# Side chains at the interface of a minibinder and a cyclophilin-like domain

The starting design was an 89-residue helical minibinder set against the strands and loops of a cyclophilin-like domain-containing protein from Brachyspira. All structures and binding outcomes described here came from computation, not experiment.

Target sequence: MRFILTFMLFLINCNAFGDNMQNIIITIKNKKYEAILYDNSTTKELIKKFPITITMSDLNGNEKYYNFSKSFSTSSENVANINKGDIMLFGDNCLVIFYKSFSTRYRYTKLGYIKNLEDLENSLGKGDISITFEIEY

Starting binder: MSQIPWLPPPKTPDEEVAYHLLVHIKGLAEVGYTLEEILESAREAYTDEDLDRLFKILIEMKPKENSEEAKKYREIVKKLLKLLEESQQ

Binder helix 1 laid V17, H20, V23 and H24 across a hydrophobic patch formed by target L59, F90 and Y106. Binder Y33, in the following loop, and S41, in helix 2, hydrogen-bonded to target D92, while binder E44 reached target T74 and S76. Each step below mutated the best design so far, called the incumbent, and was judged against it.

## Helix 1 and the contacts around target D92

Step 1 made H24Q/Y33F. H24 had rested on target F90, and Y33 had lain against target D92 and N93 while hydrogen-bonding to D92. Computed against the incumbent, the pair was strongly negative for binding. No reliable placement on the target emerged. Losing either the histidine ring or the tyrosine hydroxyl could have been responsible.

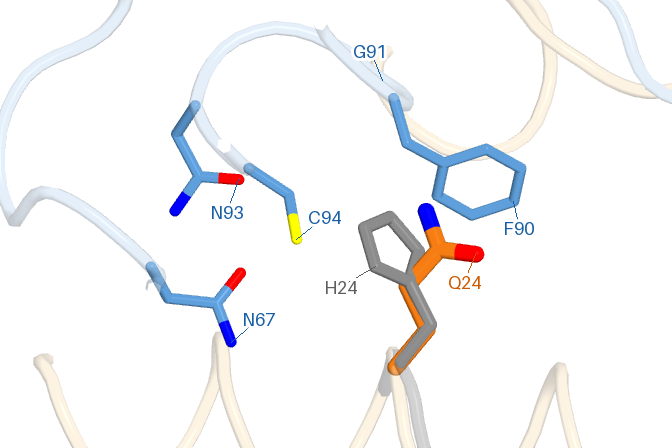
H24Q laid onto the earlier pose, with the old side chain gray, the new one orange, and target residues including F90 and N93 blue. Dashes in these pictures mark polar contacts in a single prediction; the text follows the consensus of the predictions, so the two can differ.

Step 2 combined H20F, at a residue touching target L59, F90 and Y106, with Y33R, beside target D92. The predicted effect was to reduce binding. F20 kept L59 and F90 but lost Y106, and R33 formed a salt bridge with D92 without the tyrosine's packing. Either loss might have outweighed the new charge pair.

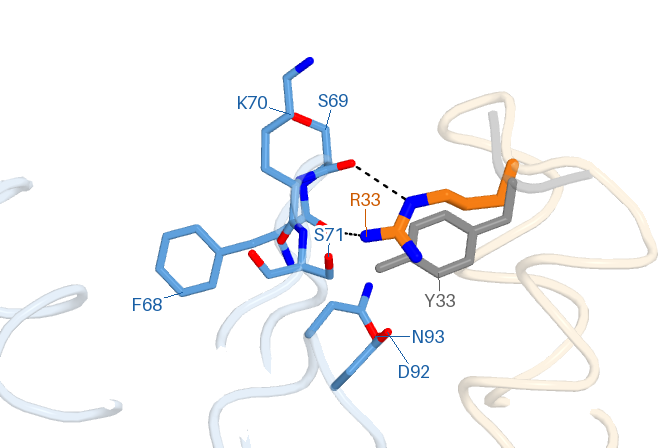
Y33R beside target D92 and N93.

Step 3 made D14S, at a helix 1 residue with no lasting target contact. In this variant, the modelled interaction was greatly weakened, and the binder had no well-defined position. The contacts did not explain why.

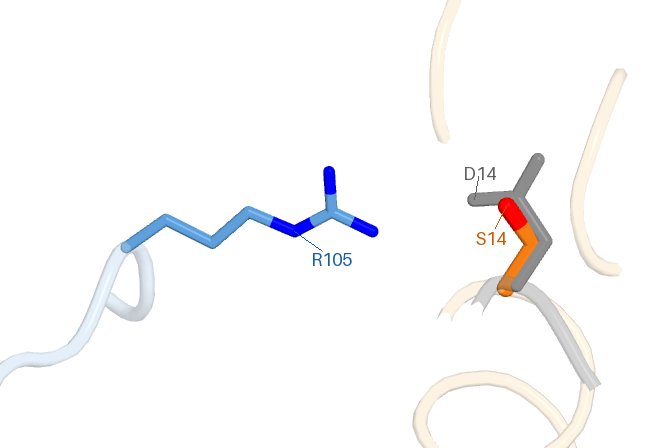
D14S laid onto the earlier pose, with target R105.

Step 4 made S41H/E44Q in helix 2. S41 had hydrogen-bonded to the backbone and side chain of target D92, and E44 to target T74 and S76. Introducing the pair sharply lowered predicted affinity, leaving the binding mode uncertain. Histidine may have been too bulky, or the amide a poorer hydrogen-bond acceptor than the carboxylate.

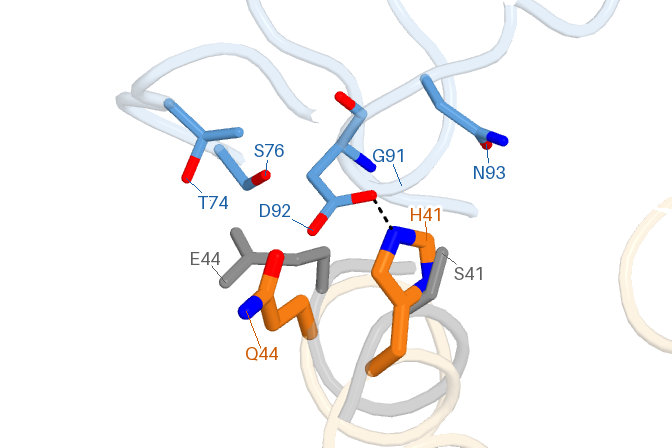
S41H/E44Q with target T74, S76 and D92.

Step 5 made Y33Q alone, replacing the ring that lay on target D92 and N93. The mutation appeared to impair predicted binding severely, and no dependable complex formed. Glutamine can donate hydrogen bonds, so polarity alone was probably insufficient here.

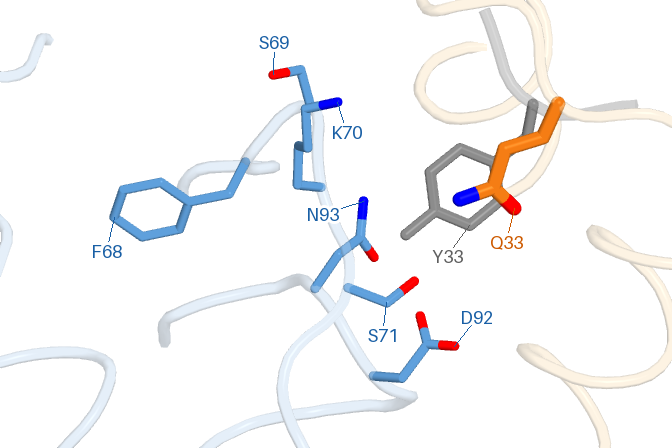
Y33Q among target S69, D92 and N93.

Step 6 made H20D/H24F, changing both histidines that rested on target F90. Relative to the incumbent, the computed result was strongly unfavorable, with no clear docking arrangement. Burying aspartate against a hydrophobic patch was a plausible cost, although its effect could not be separated from that of F24.

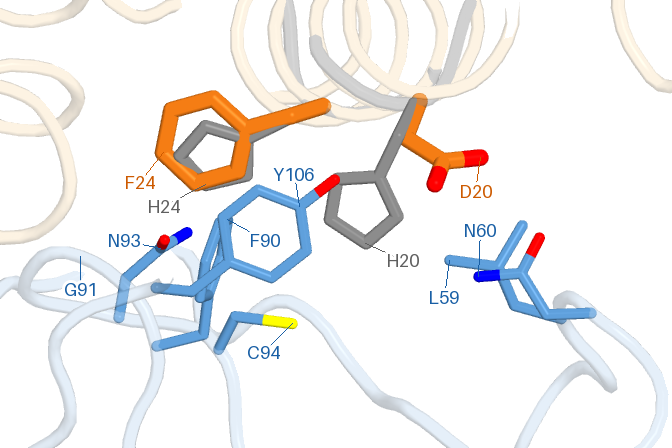
H20D/H24F laid onto the earlier pose, with target L59, F90 and Y106.

## Helix 2 and the preceding loop

Step 7 paired P13E in helix 1 with E40R in helix 2. Neither original residue had touched the target consistently. The pair boosted predicted binding greatly and became the incumbent. R40 formed a salt bridge with target D92, while E13 made no steady contact at this stage. Replacing a negative charge with a positive one near an aspartate was the likely benefit, but neither mutation was tested alone.

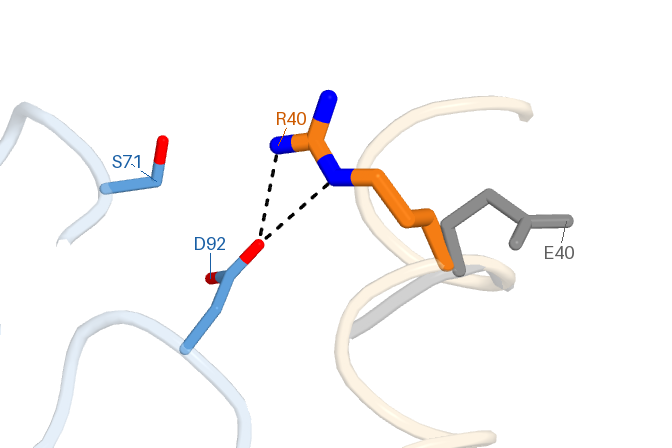
E40R with target S71 and D92.

Step 8 made Y33R on its own, where tyrosine had hydrogen-bonded to target D92 and leaned on N93. The modelled interaction was weakened. Yet R33 formed a salt bridge with D92, hydrogen-bonded to the target backbone at S69 and K70, and touched S71 and N93. These contacts may not have repaid the cost of ordering and desolvating a flexible, charged side chain.

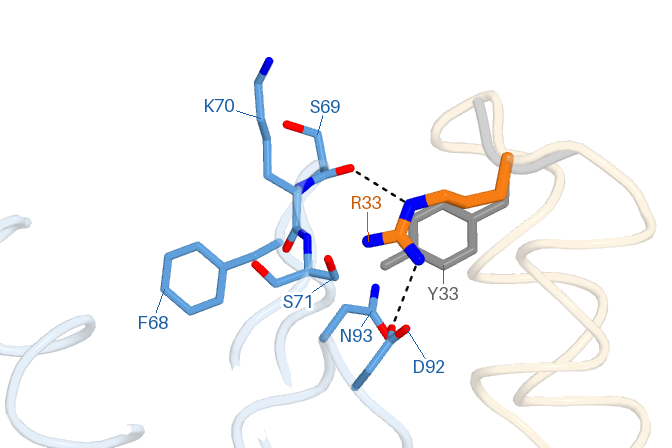
Y33R with target S69, K70, S71, D92 and N93.

Step 9 made E44N. The glutamate had hydrogen-bonded to target T74 and S76, and its backbone to target S76 and R107. Introducing asparagine lowered expected affinity steeply. N44 retained T74 but lost the side-chain bond to S76 and the backbone bond to R107, suggesting that the site needed glutamate's reach, its charge, or both.

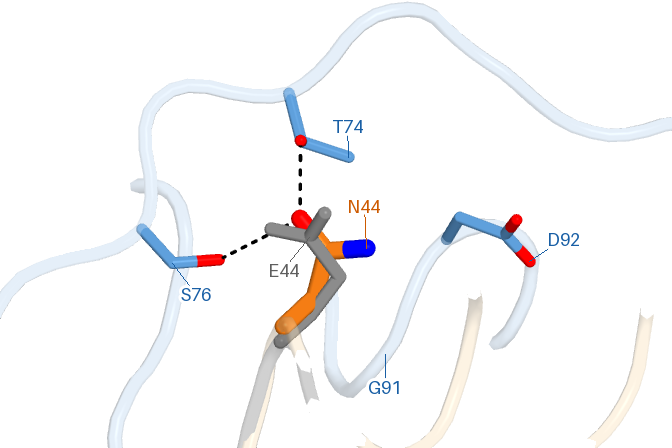
E44N with target T74, S76 and G91.

## The N terminus and the edge near target N93

Step 10 made S2E near the binder's N terminus, where serine had no regular partner on the target. The mutation appeared to have essentially no effect on computed binding and was not kept. E2 found no partner either, which probably explained the indifference.

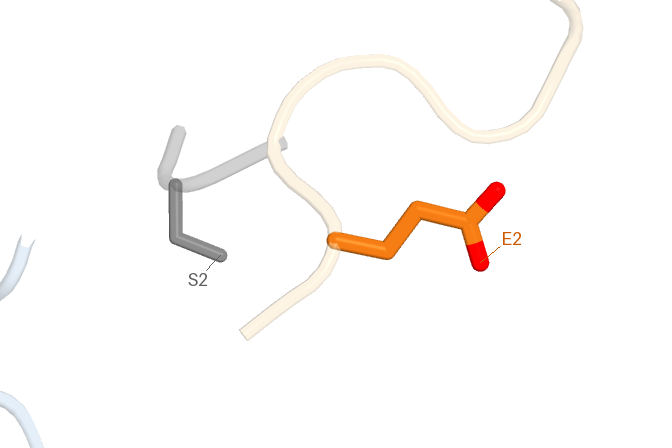
S2E with the old binder laid onto the new pose and no target residue close enough to draw.

Step 11 made L28S in helix 1, where leucine had only grazed target N67 and N93. Computed against the incumbent, the mutation was positive for binding and was carried forward. S28 hydrogen-bonded to N93, and binder V23 and V31 gained contact with target Y65 and F68, respectively, although helix 2 lost backbone bonds from E44 to target S76 and from A45 to target R107. A small hydroxyl-bearing residue apparently suited these amide neighbors better than leucine.

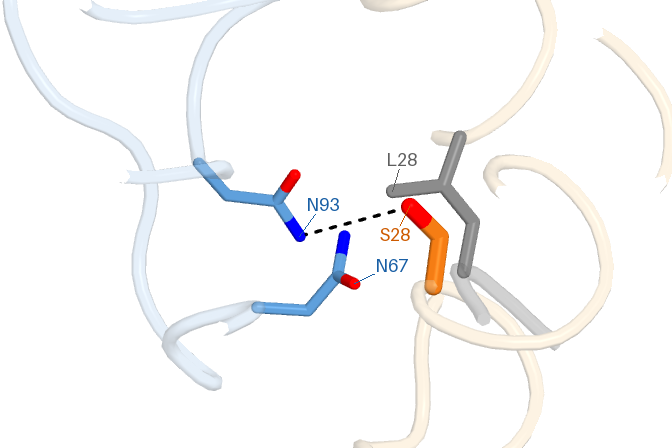
L28S with target N67 and N93.

Step 12 made Q3R. The glutamine had hydrogen-bonded to target Y65 and the backbone of D58. The mutation left predicted binding about as it was, so Q3 stayed. R3 instead hydrogen-bonded to target S57 and formed a salt bridge with target D128, seemingly an even exchange.

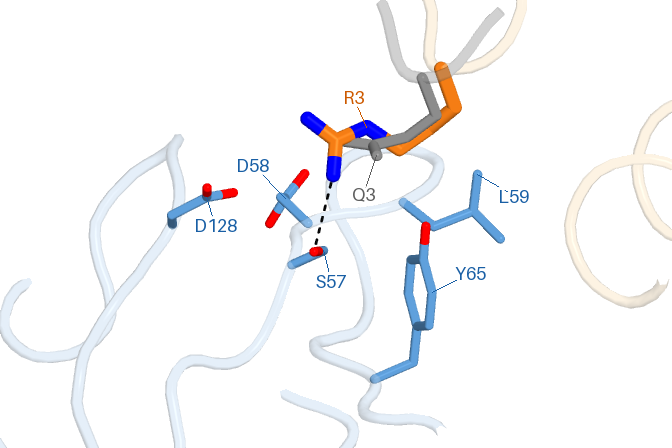
Q3R with target S57, D58, Y65 and D128.

Step 13 made Y33T, again at the tyrosine contacting target D92 and N93. In this variant, the predicted interaction was weakened. T33 touched only target S69, and binder V31 lost target F68, although binder S28 gained a bond to target N67. Threonine was probably too short to bring its hydroxyl to D92.

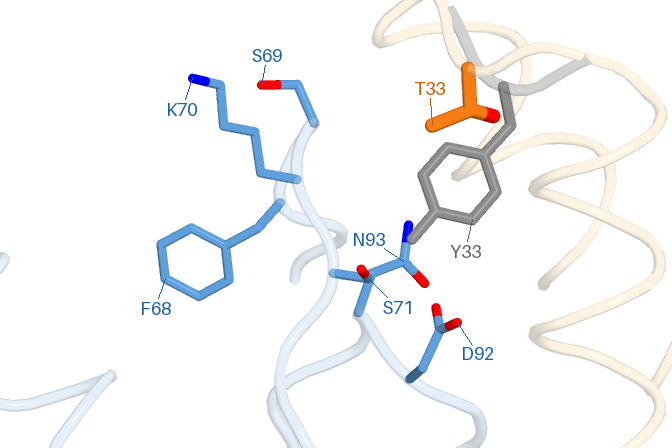
Y33T with target F68, S69, D92 and N93.

## The hydrophobic patch and its polar borders

Step 14 made V17M in helix 1, where valine had rested on target Y106. Introducing methionine raised predicted affinity, and the variant became the incumbent. M17 lay against both R105 and Y106 of the target. Binder H20 gained a hydrogen bond to target N60, binder D50 paired with R105, and the backbone bond from binder A45 to target R107 returned. The longer nonpolar chain probably filled this corner more fully.

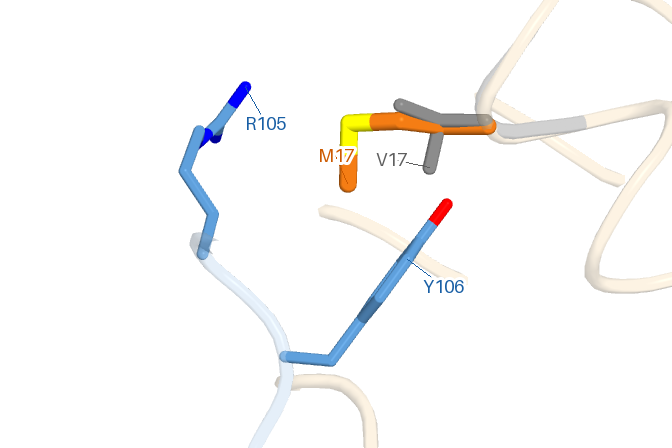
V17M with target R105 and Y106.

Step 15 made Y46L in the loop after helix 2, where tyrosine had touched target F90 and Y106. The variant was predicted to bind much as before and was not adopted. L46 kept only Y106. Binder H20 switched its hydrogen bond from target N60 to Y106, and new backbone bonds from binder M17 and E44 may have offset the lost packing.

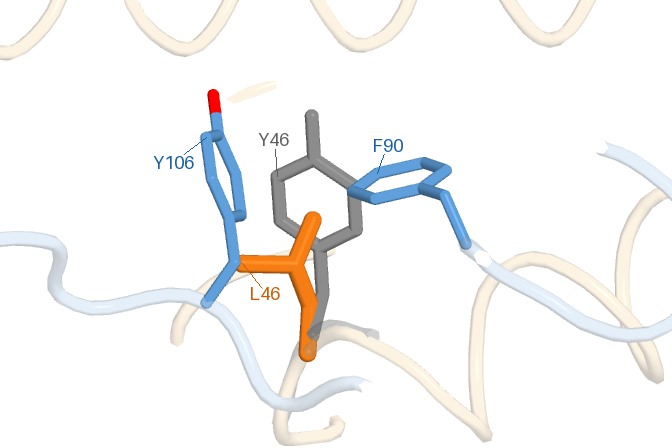
Y46L with target F90 and Y106.

Step 16 made M17Q/V31Y in helix 1. M17 had covered target R105 and Y106, and V31 had touched target N67, F68 and S69. The pair appeared to impair modelled binding greatly. Q17 lost R105, while Y31 kept valine's partners and added a bond to the N67 backbone. Binder Q3 and H20 lost their hydrogen bonds, suggesting that polarity at 17, bulk at 31, or both had shifted the binder.

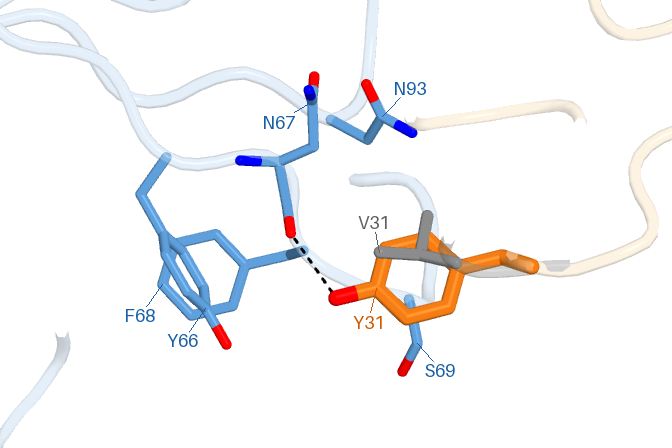
V31Y with target N67, F68 and S69.

Step 17 made S41Q, at the serine holding both the backbone and side chain of target D92. Against the incumbent, the computed outcome was strongly negative. Q41 still bonded to the D92 side chain but lost its backbone, and binder Y33 turned its hydrogen bonding from D92 to the target backbone at F68 and S69. The larger residue probably crowded a closely fitted network.

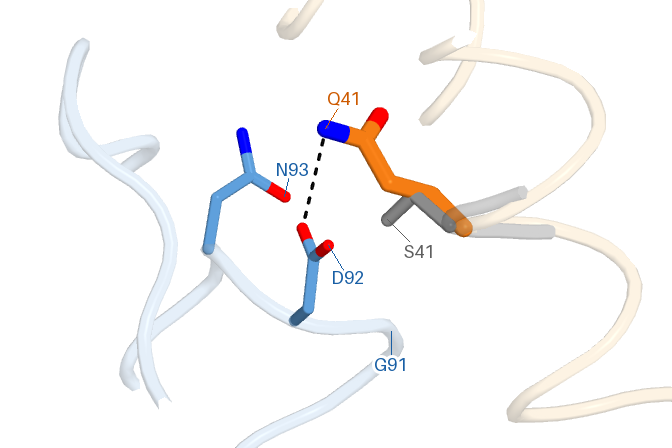
S41Q with target G91, D92 and N93.

Step 18 made H20R. The histidine had lain on target L59, F90 and Y106 and hydrogen-bonded to target N60. The mutation left expected binding essentially unchanged, and H20 stayed. R20 preserved the packing and traded the N60 bond for a salt bridge with target E63, apparently of similar worth.

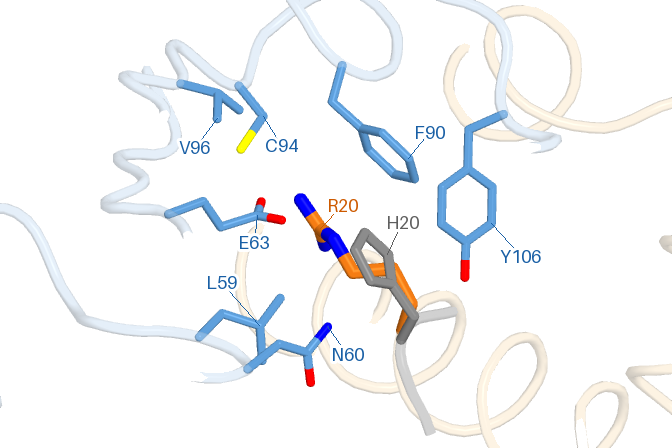
H20R with target L59, N60, E63, F90 and Y106.

## The interface as a whole

The best design was the incumbent from step 14, carrying P13E/V17M/L28S/E40R. It was predicted to bind far better than the start, and its interface was modelled with confidence. In this complex, binder E13 also formed a salt bridge with target R105.

Final binder: MSQIPWLPPPKTEDEEMAYHLLVHIKGSAEVGYTLEEILRSAREAYTDEDLDRLFKILIEMKPKENSEEAKKYREIVKKLLKLLEESQQ

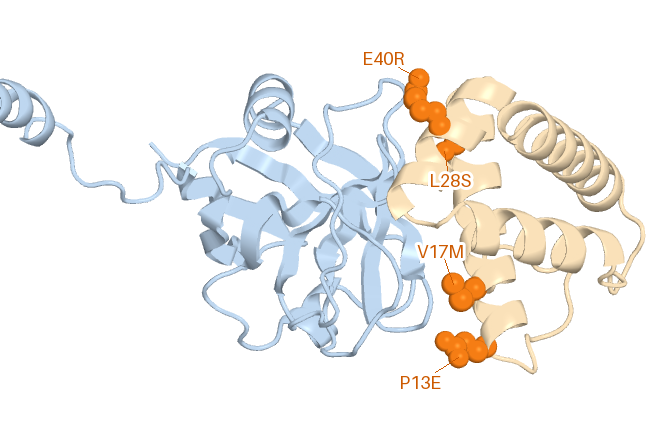
The final complex, with the target pale blue, the binder pale orange, and side chains that differ from the start as orange spheres.

The predictions favored a binder that surrounded target D92 with tyrosine at 33, a small serine at 41 and arginine at 40, the last introduced only together with E13. They also favored glutamate at 44 to span target T74 and S76, and serine over leucine at 28 beside target N93. At the hydrophobic patch, they preferred methionine to valine at 17 and accepted histidine or arginine at 20, each combining packing with a polar contact. Binder positions 2, 3 and 46 tolerated the substitutions tried.

The predictions argued against replacing binder Y33, enlarging S41, shortening E44 to an amide, or changing D14 to serine despite its lack of steady contacts. Glutamine at 17, aspartate or phenylalanine at 20, replacements of H24 and tyrosine at 31 were disfavored in pairs, so their individual costs remained uncertain.